# Point mutations in a minibinder against a GrpB family protein

The target is a GrpB family protein from Bacteroidota.

Target sequence: MYFLKLQDTKPVYPETCITINSFIMSKSLNELTKEEIAQLFPVVLSPYDTRWPELFELEKCIILETLENTALRIEHFGSTAIPGLTAKDTIDLLIEIPEDESLHADIIEKMKPLGYEFMWQTDANPPYMVFAKGYNTAKKEQTYHIHMGPGNHSLWDRLYFRDYLRENPDHATAYETLKLQLAKQYEFDRVGYRIAKTEFVTRITAQAKAYYTT

Starting binder sequence: MDNDNHQIEAVKHIVDGKITYTVTLYKLDDDGEIEREISAIFAPDFDKMLGLMFLFSDFLDFE

The two are predicted to dock like this:
């Protein structure tokens, strides 16, 4: 079920929100349930694509040209950064920026011409920013997610998981087998899919962190 | 650890026959009530609205 709320902090709309229990996804004026909406966003995994590292490197170059010295580090993370691993077809980038929050507004403006939607800044201390690109349903475009924050943030623990799976094919195979099983079981339940992976990801990240920091 | 319970909401606006949308991501508490708004993004058309719903559903799955 979807709750309707007017958001008017930035837009200048003279209208109040109209509560409608439907989202128009078909030719008819059908009301869509939570279950019907979930059917529109299946869990889809792709075989490893050798273009993924190339797409990352191209995007990294564009971001470096745009952000210059503000981008202190740019890393490919997530499953597309692990050679041979079946994954969602999304390039995940982790970007280090200075801890100076006064830079964030300028960074947000610089990312717009690159096609990035600013999604949010977390309330965490230190905060980090999230951007996404490529979510045009009228076009089949490559999707990109950016997590951008200071180098002392726990976000960077995500690289331990990446590096460990790169160096340990047995763990990479186990993760792939798990994901394929879960994608079938939770095909139309993206939340269930993510939750079901959490034990593996948390446990292996902890093992990797211990391994690399001792 | 506290990001397991979320809700994605799309709001349809009709102004002078023009249809636009706002897509909002909420954090829910353990009782399923809205704890806070994480993000709200304007969508000028149906394709953008659908893309944003897809994006919010994808975003929480990084590994």
């Amino acid at each position: 079920m979807y709750f309707l709320k007017l958001q008017d902090t930035k837009p200048v709309y003279p209208e109040t929100c109209i509560t409608i229990n439907s989202f128009i996804m078909s030719k008819s004026l059908n009301e869509l349930t939570k279950e019907e909406i979930a059917q529109l966003f299946p869990v889809v995994l792709s075989p490893y694509d050798t273009r993924w590292p190339e797409l990352f490197e191209l995007e990294k170059c564009i971001i470096l040209e745009t952000l210059e010295n503000t981008a202190l580090r740019i890393e490919h993370f997530g499953s597309t950064a692990i050679p041979g691993l079946t994954a969602k077809d999304t390039i995940d980038l982790l970007i280090e920026i200075p801890e100076d929050e006064s830079l964030h507004a300028d960074i947000i403006e610089k990312m717009k011409p690159l096609g990035y939607e600013f999604m949010w800044q977390t309330d965490a201390n230190p905060p980090y920013m999230v951007f996404a690109k490529g979510y045009n349903t009228a076009k089949k475009e490559q999707t990109y997610h950016i997590h951008m924050g200071p180098g002392n943030h726990s976000l960077w623990d995500r690289l331990y998981f990446r590096d460990y799976l790169r160096e340990n094919p047995d763990h990479a195979t186990a993760y792939e087998t798990l994901k394929l099983q879960l994608a079938k079981q939770y095909e139309f339940d993206r939340v269930g899919y993510r939750i079901a992976k959490t034990e593996f990801v948390t446990r292996i990240t902890a093992q990797a962190k211990a391994y690399y920091t001792t | 650890m506290d990001n397991d319970n979320h809700q994605i909401e799309a709001v349809k606006h009709i102004v002078d026959g023009k249809i636009t949308y706002t897509v909002t991501l909420y954090k829910l508490d353990d009782d399923g009530e809205i704890e806070r708004e994480i993000s709200a993004i304007f969508a000028p058309d149906f394709d953008k609205m659908l893309g944003l719903m897809f994006l919010f559903s994808d975003f929480l799955d990084f590994e």

All structures and binding effects here are model predictions, and experiments might show something different.

## Candidate 1: F to L at position 59

Mutating F to L at position 59, in the binder's helix, is predicted to stabilize the complex by a large margin. F59 rests against W120, V130 and H147 of the target. L59 keeps W120 and V130 and trades H147 for M119 and H145, all on target strands. The binder also repositions: its D47, L52 and L55 pick up the target's A138, Y135 and H145, respectively, while its D58 loses a hydrogen bond to Y135.

Both side chains are hydrophobic, so the difference probably lies in shape, with a compact, branched leucine fitting this patch better than a flat ring. This candidate becomes the template on which further mutations are made.

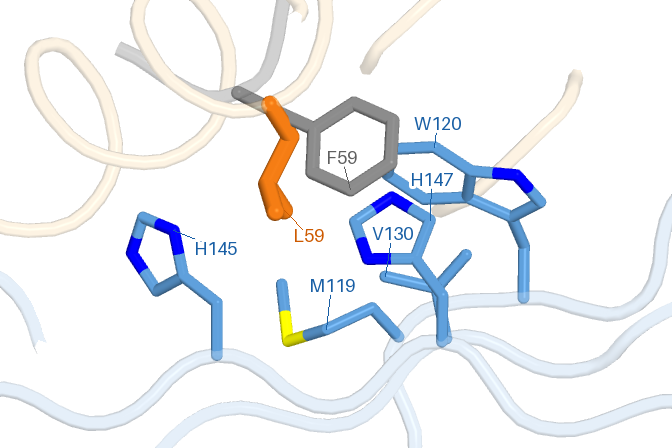
F to L at binder position 59, with the old side chain in gray, the new one in orange, and target residues M119, W120, V130, H145 and H147 in blue. In every panel, a dashed line is a polar contact in that particular model; the discussion ignores those that don't recur across predictions.

## Candidate 2: N to S at position 5

With N changed to S at position 5, the prediction is about level with the template. This binder loop residue has no lasting contact with the target as either asparagine or serine. The binder's placement shifts, but one small polar group replaces another with no interaction at stake. The template keeps N5.

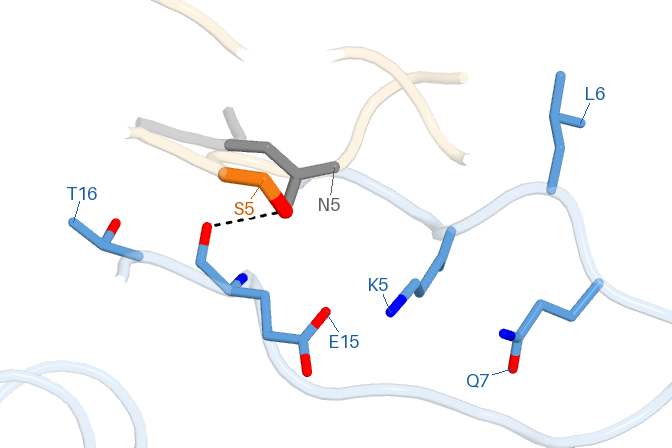
N to S at binder position 5, shown with target residues K5, L6, Q7, E15 and T16.

## Candidate 3: I to W at position 38

The mutation of I to W at position 38, on the binder's third strand, is disfavored by the calculation. I38 lies against the target's W120, and W38 reaches both W120 and T122. As the binder moves, its K12 meets target L29 and its D58 meets target H145. However, its strand residues S39 and I41 lose their packing against target W120 and E117, and its D47 leaves target A138.

The bulky indole may disturb how the rest of the strand sits, costing more than its extra reach returns. I38 stays.

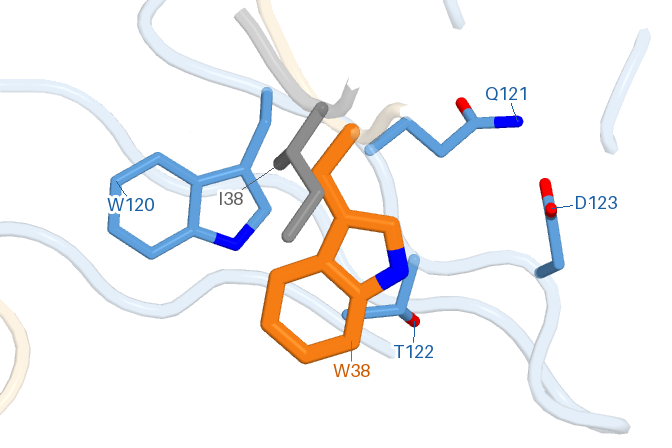
I to W at binder position 38, with target residues W120, Q121, T122 and D123.

## Candidate 4: D to E at position 61

Changing D to E at position 61, in the loop after the binder's helix, leaves the modelled interaction about as strong as before. D61 forms salt bridges with the target's K88 and K197 and leans on R194. E61 preserves these and adds a salt bridge to target R190. In the altered pose, binder S57 hydrogen-bonds to and touches target Y2, and the backbone of binder I8 pairs with that of target F3.

The added contacts bring no clear benefit, which suggests that either carboxylate satisfies this basic patch. The template retains D61.

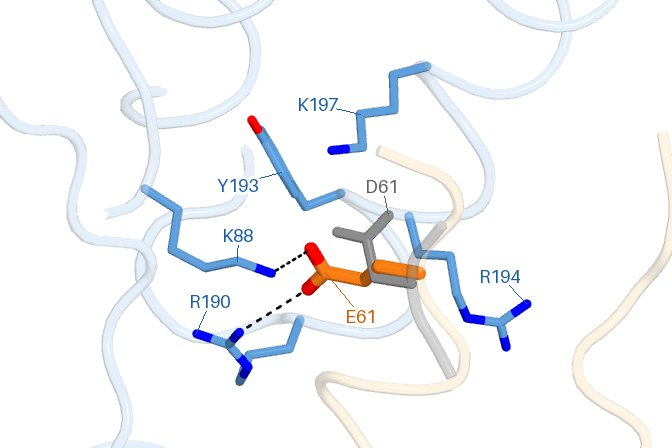
D to E at binder position 61, with target residues K88, R190, Y193, R194 and K197.

## Candidate 5: D to E at position 30

The calculation has no real preference when D becomes E at position 30. Neither acid engages the target steadily from this binder loop, and the charge is conserved. The pose changes, giving binder I8 a backbone hydrogen bond with target F3 and bringing binder F46 against target L29, without a net effect. The mutation is not carried forward.

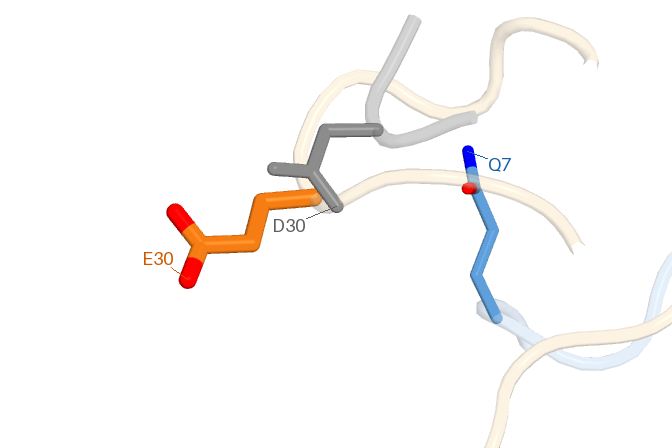
D to E at binder position 30, shown with target residue Q7.

## Candidate 6: H to L at position 13

A binder with H mutated to L at position 13, on its first strand, is about as likely to bind as the template, by the model. H13 has no consistent partner in the template, whereas L13 meets the target's F23 as the binder resettles. Leucine against phenylalanine is a reasonable hydrophobic pairing, but it may be too peripheral to matter. H13 remains.

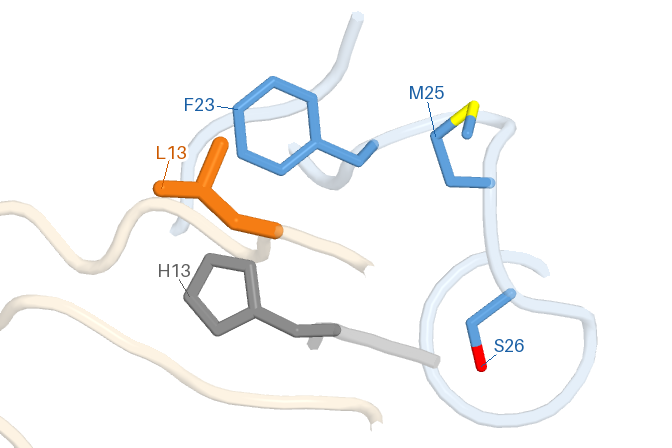
H to L at binder position 13, with target residues F23, M25 and S26.

## Candidate 7: D to A at position 61

The modelled interaction gets weaker when D is mutated to A at position 61. Alanine still touches the target's R194, but it cannot form the salt bridges to K88 and K197. The binder shifts, and its E63 loses a hydrogen bond to target S79. New hydrogen bonds from binder I8 to target F3 and from binder D47 to target T137 do not make up the difference.

Since glutamate is tolerated here and alanine is not, negative charge is probably what the target's lysines require. The template keeps its aspartate.

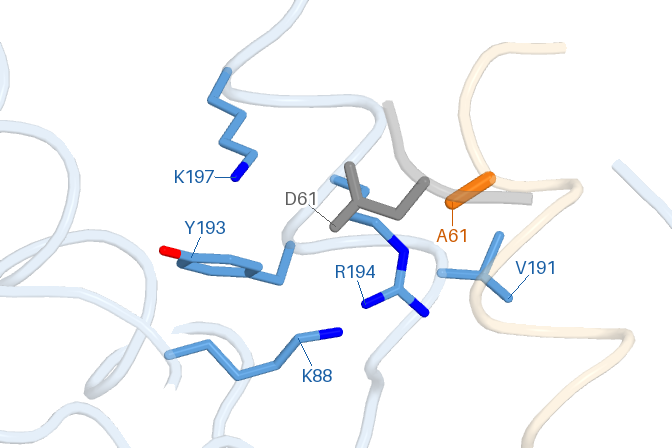
D to A at binder position 61, with target residues K88, V191, Y193, R194 and K197.

## Candidate 8: L to R at position 25

Mutating L to R at position 25, on the binder's second strand, is predicted to destabilize the complex. Both side chains lie against the target's W120. With the accompanying change in pose, binder S39 loses its packing against W120 and binder S57 its hydrogen bond to target R190, although binder D47 gains one to target T137.

Arginine can stack on tryptophan, but here it brings a charge to a spot that the binder covers mostly with hydrophobic residues. The cost of partly burying that charge is a plausible explanation. L25 is retained.

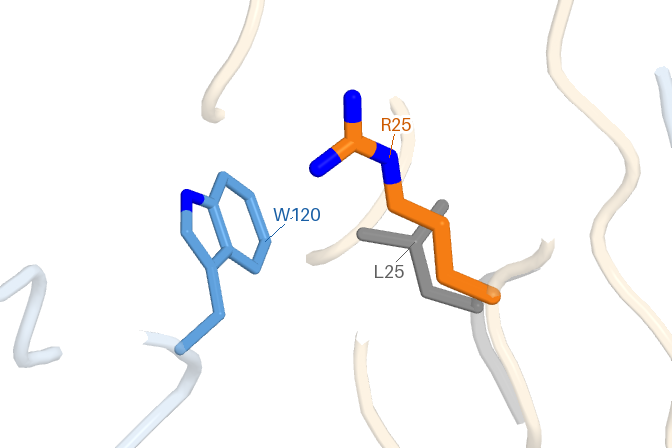
L to R at binder position 25, shown with target residue W120.

## Candidate 9: D to E at position 4

The candidate with D changed to E at position 4 comes out roughly even in the prediction. D4, in the binder's opening loop, has no stable target contact, and the longer E4 only grazes the target's M1 and R194. The repositioned binder also uses K12 to pair with the backbone of target Q7 and to touch target L29. These gains make no evident difference, and the template is unchanged.

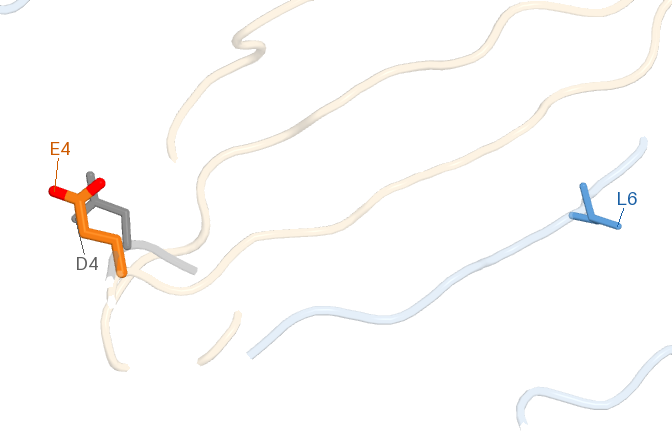
D to E at binder position 4, shown with target residue L6.

## Candidate 10: L to G at position 60

Changing L to G at position 60, at the end of the binder's helix, puts the candidate far behind in the prediction. L60 sits against the target's R194, which glycine hardly reaches. The pose moves as well, breaking the hydrogen bond between binder E63 and target S79 and adding one between binder D47 and target T137.

Lost packing may be only part of the cause. Glycine has a low helix propensity, and added flexibility here could unsettle the binder's neighboring L59 and D61. The template keeps L60.

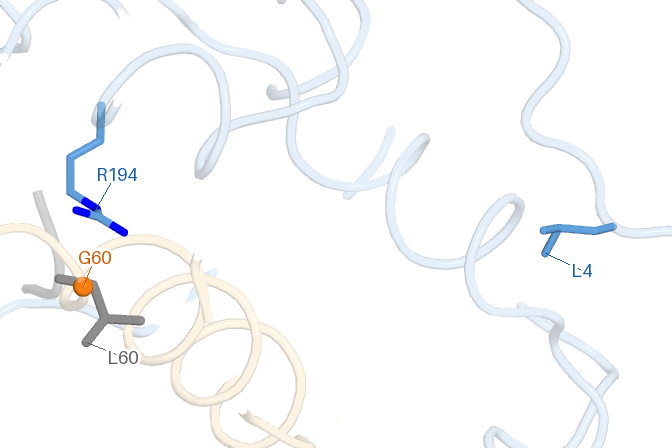
L to G at binder position 60, with target residues L4 and R194.

## Candidate 11: E to M at position 9

Mutation of E to M at position 9, on the binder's first strand, is neither favored nor disfavored by the calculation. E9 has no persistent partner, and M9 merely brushes the target's K5. A hydrophobic side chain generally helps when it has a surface to bury against, and this one seems to find little. E9 stays.

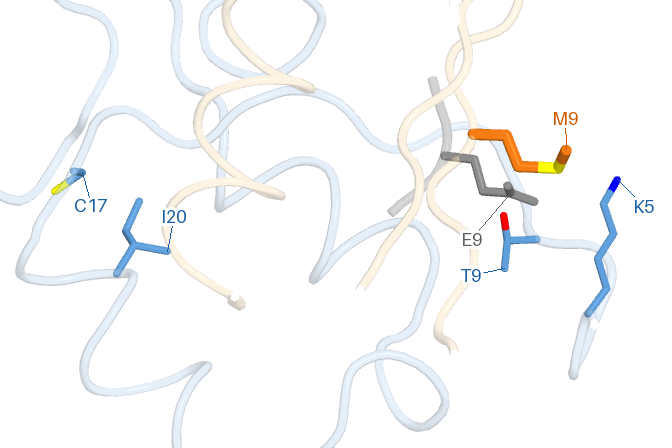
E to M at binder position 9, with target residues K5, T9, C17 and I20.

## Candidate 12: L to Y at position 60

With L mutated to Y at position 60, the design is less likely to bind, by the model. Tyrosine keeps leucine's contact with the target's R194 and also reaches W120. The binder's tail settles differently: its D61 meets target Y193, its F62 meets target F77, and its E63 now hydrogen-bonds to target S79 through the backbone in place of the side chain.

The contacts alone do not explain the decline. Taken with the glycine result, it suggests that this site prefers a medium-sized, helix-forming aliphatic residue. L60 again remains.

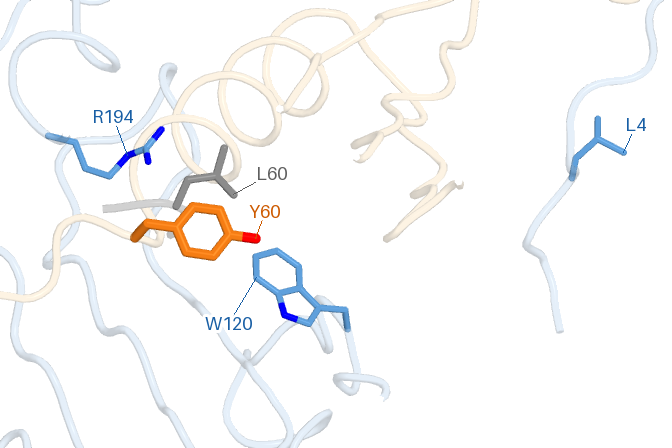
L to Y at binder position 60, with target residues L4, W120 and R194.

## Candidate 13: L to Q at position 59

The modelled interaction gets much weaker when L becomes Q at position 59. Glutamine still touches the target's W120, V130 and H145, and even hydrogen-bonds to H145, but it loses M119. As the binder moves, its E9, A10 and K12 form hydrogen bonds with target Q7, while its I41, L52 and L55 part from target E117, Y135 and H145, respectively.

Glutamine is close to leucine in size, so the likely problem is a polar amide in a largely nonpolar site. Together with the phenylalanine comparison, this points to a need for both hydrophobicity and a compact shape. L59 is kept.

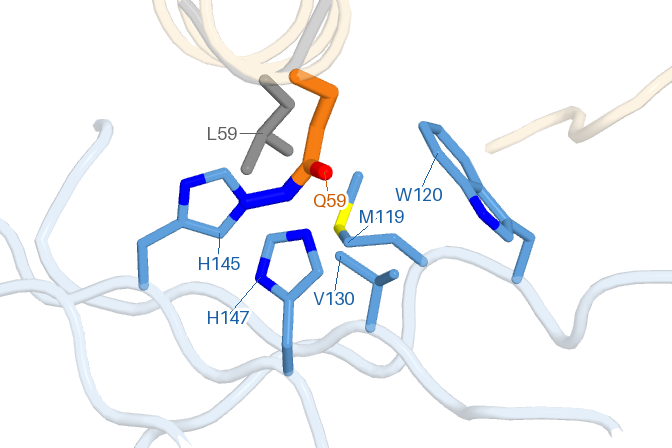
L to Q at binder position 59, with target residues M119, W120, V130, H145 and H147.

## Candidate 14: L to A at position 55

The candidate with L changed to A at position 55, in the binder's helix, comes out ahead in the prediction. L55 contacts the target's M119, A132, Y135 and H145, whereas A55 keeps only M119 and Y135. The binder shifts, and its D47, L50 and L52 lose contact with target A138, F41 and Y135. In exchange, its first strand gains backbone hydrogen bonds, from H6 to target M1 and from I8 to target F3 and K5.

One reading is that a small, helix-friendly side chain lets the binder settle where its strand can pair with the target's N-terminal strand. This candidate becomes the template, carrying both A55 and L59.

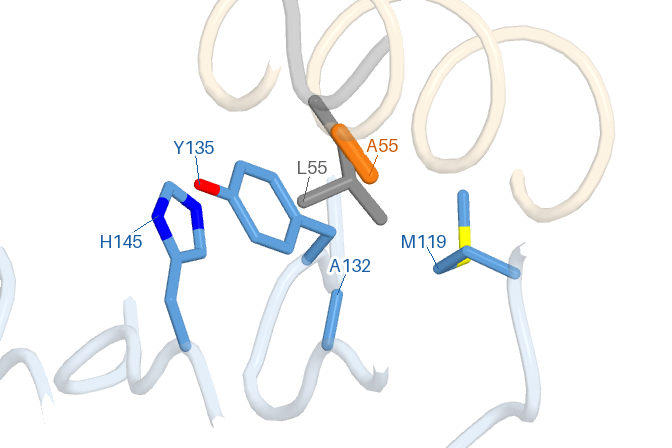
L to A at binder position 55, with target residues M119, A132, Y135 and H145.

## Candidate 15: F to L at position 54

Mutating F to L at position 54, also in the helix, leaves the predicted stability of the complex about the same. F54 spans the target's L40, F41, Y135 and T137, while L54 reaches only F41 and Y135. Binder A55 and S57 also lose packing against target M119 and R190, and binder L60 loses a backbone hydrogen bond to target R194.

These losses carry no clear penalty, perhaps because leucine still covers the aromatic part of the patch. The template keeps F54.

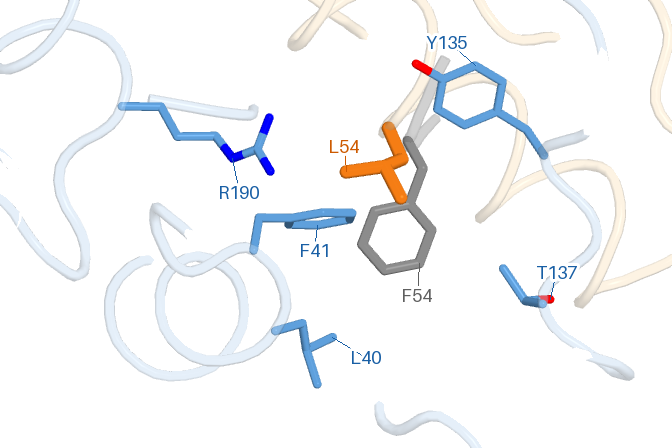
F to L at binder position 54, with target residues L40, F41, Y135, T137 and R190.

## The resulting design: F to L at position 59 and L to A at position 55

Candidate 14 is the best of the series. The calculation favors it by a wide margin over the starting binder, and its interface is predicted with confidence.

Final binder sequence: MDNDNHQIEAVKHIVDGKITYTVTLYKLDDDGEIEREISAIFAPDFDKMLGLMFAFSDLLDFE

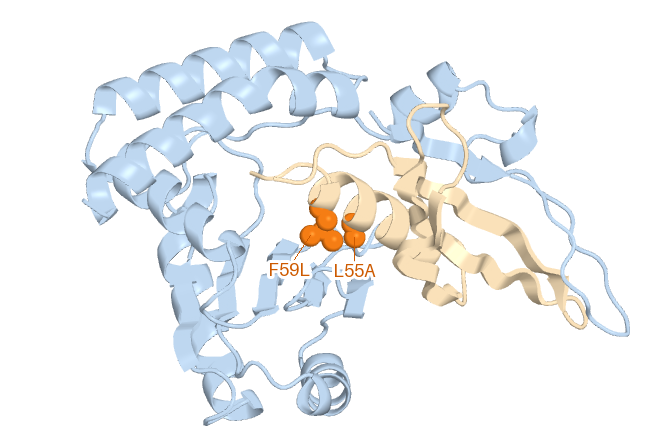
The whole final complex, with the target in pale blue, the binder in pale orange, and the side chains that differ from the start as orange spheres.

## What the predictions favor against this target

The predictions favor hydrophobic cover of the target's strand surface around M119 and W120. Binder L25, I38, I41, L52, F56 and L59 provide it, and fit appears to matter more than bulk. Leucine is strongly preferred to phenylalanine or glutamine at position 59, and alanine is preferred to leucine at nearby position 55. Position 60 does best with leucine among the residues tried, while position 54 accepts phenylalanine or leucine against target F41 and Y135.

Polar contacts surround this core. Binder position 61 favors an acid, either aspartate or glutamate, facing target K88 and K197. In the final model, binder D58 and E63 add salt bridges to the same basic region, and binder R36 and K48 pair with target D123 and E117. Binder H6, I8 and A10 join the target's N-terminal segment through their backbones. These supporting positions are not tested by mutation, so their individual worth is unknown.

The substitutions tried at binder positions 4, 5, 9, 13 and 30 make little difference, and extra contacts alone are a poor guide to the outcome. The predictions argue against arginine at position 25 or glutamine at 59, large aromatic rings at 38, 59 or 60, glycine at 60, and removal of the negative charge at 61.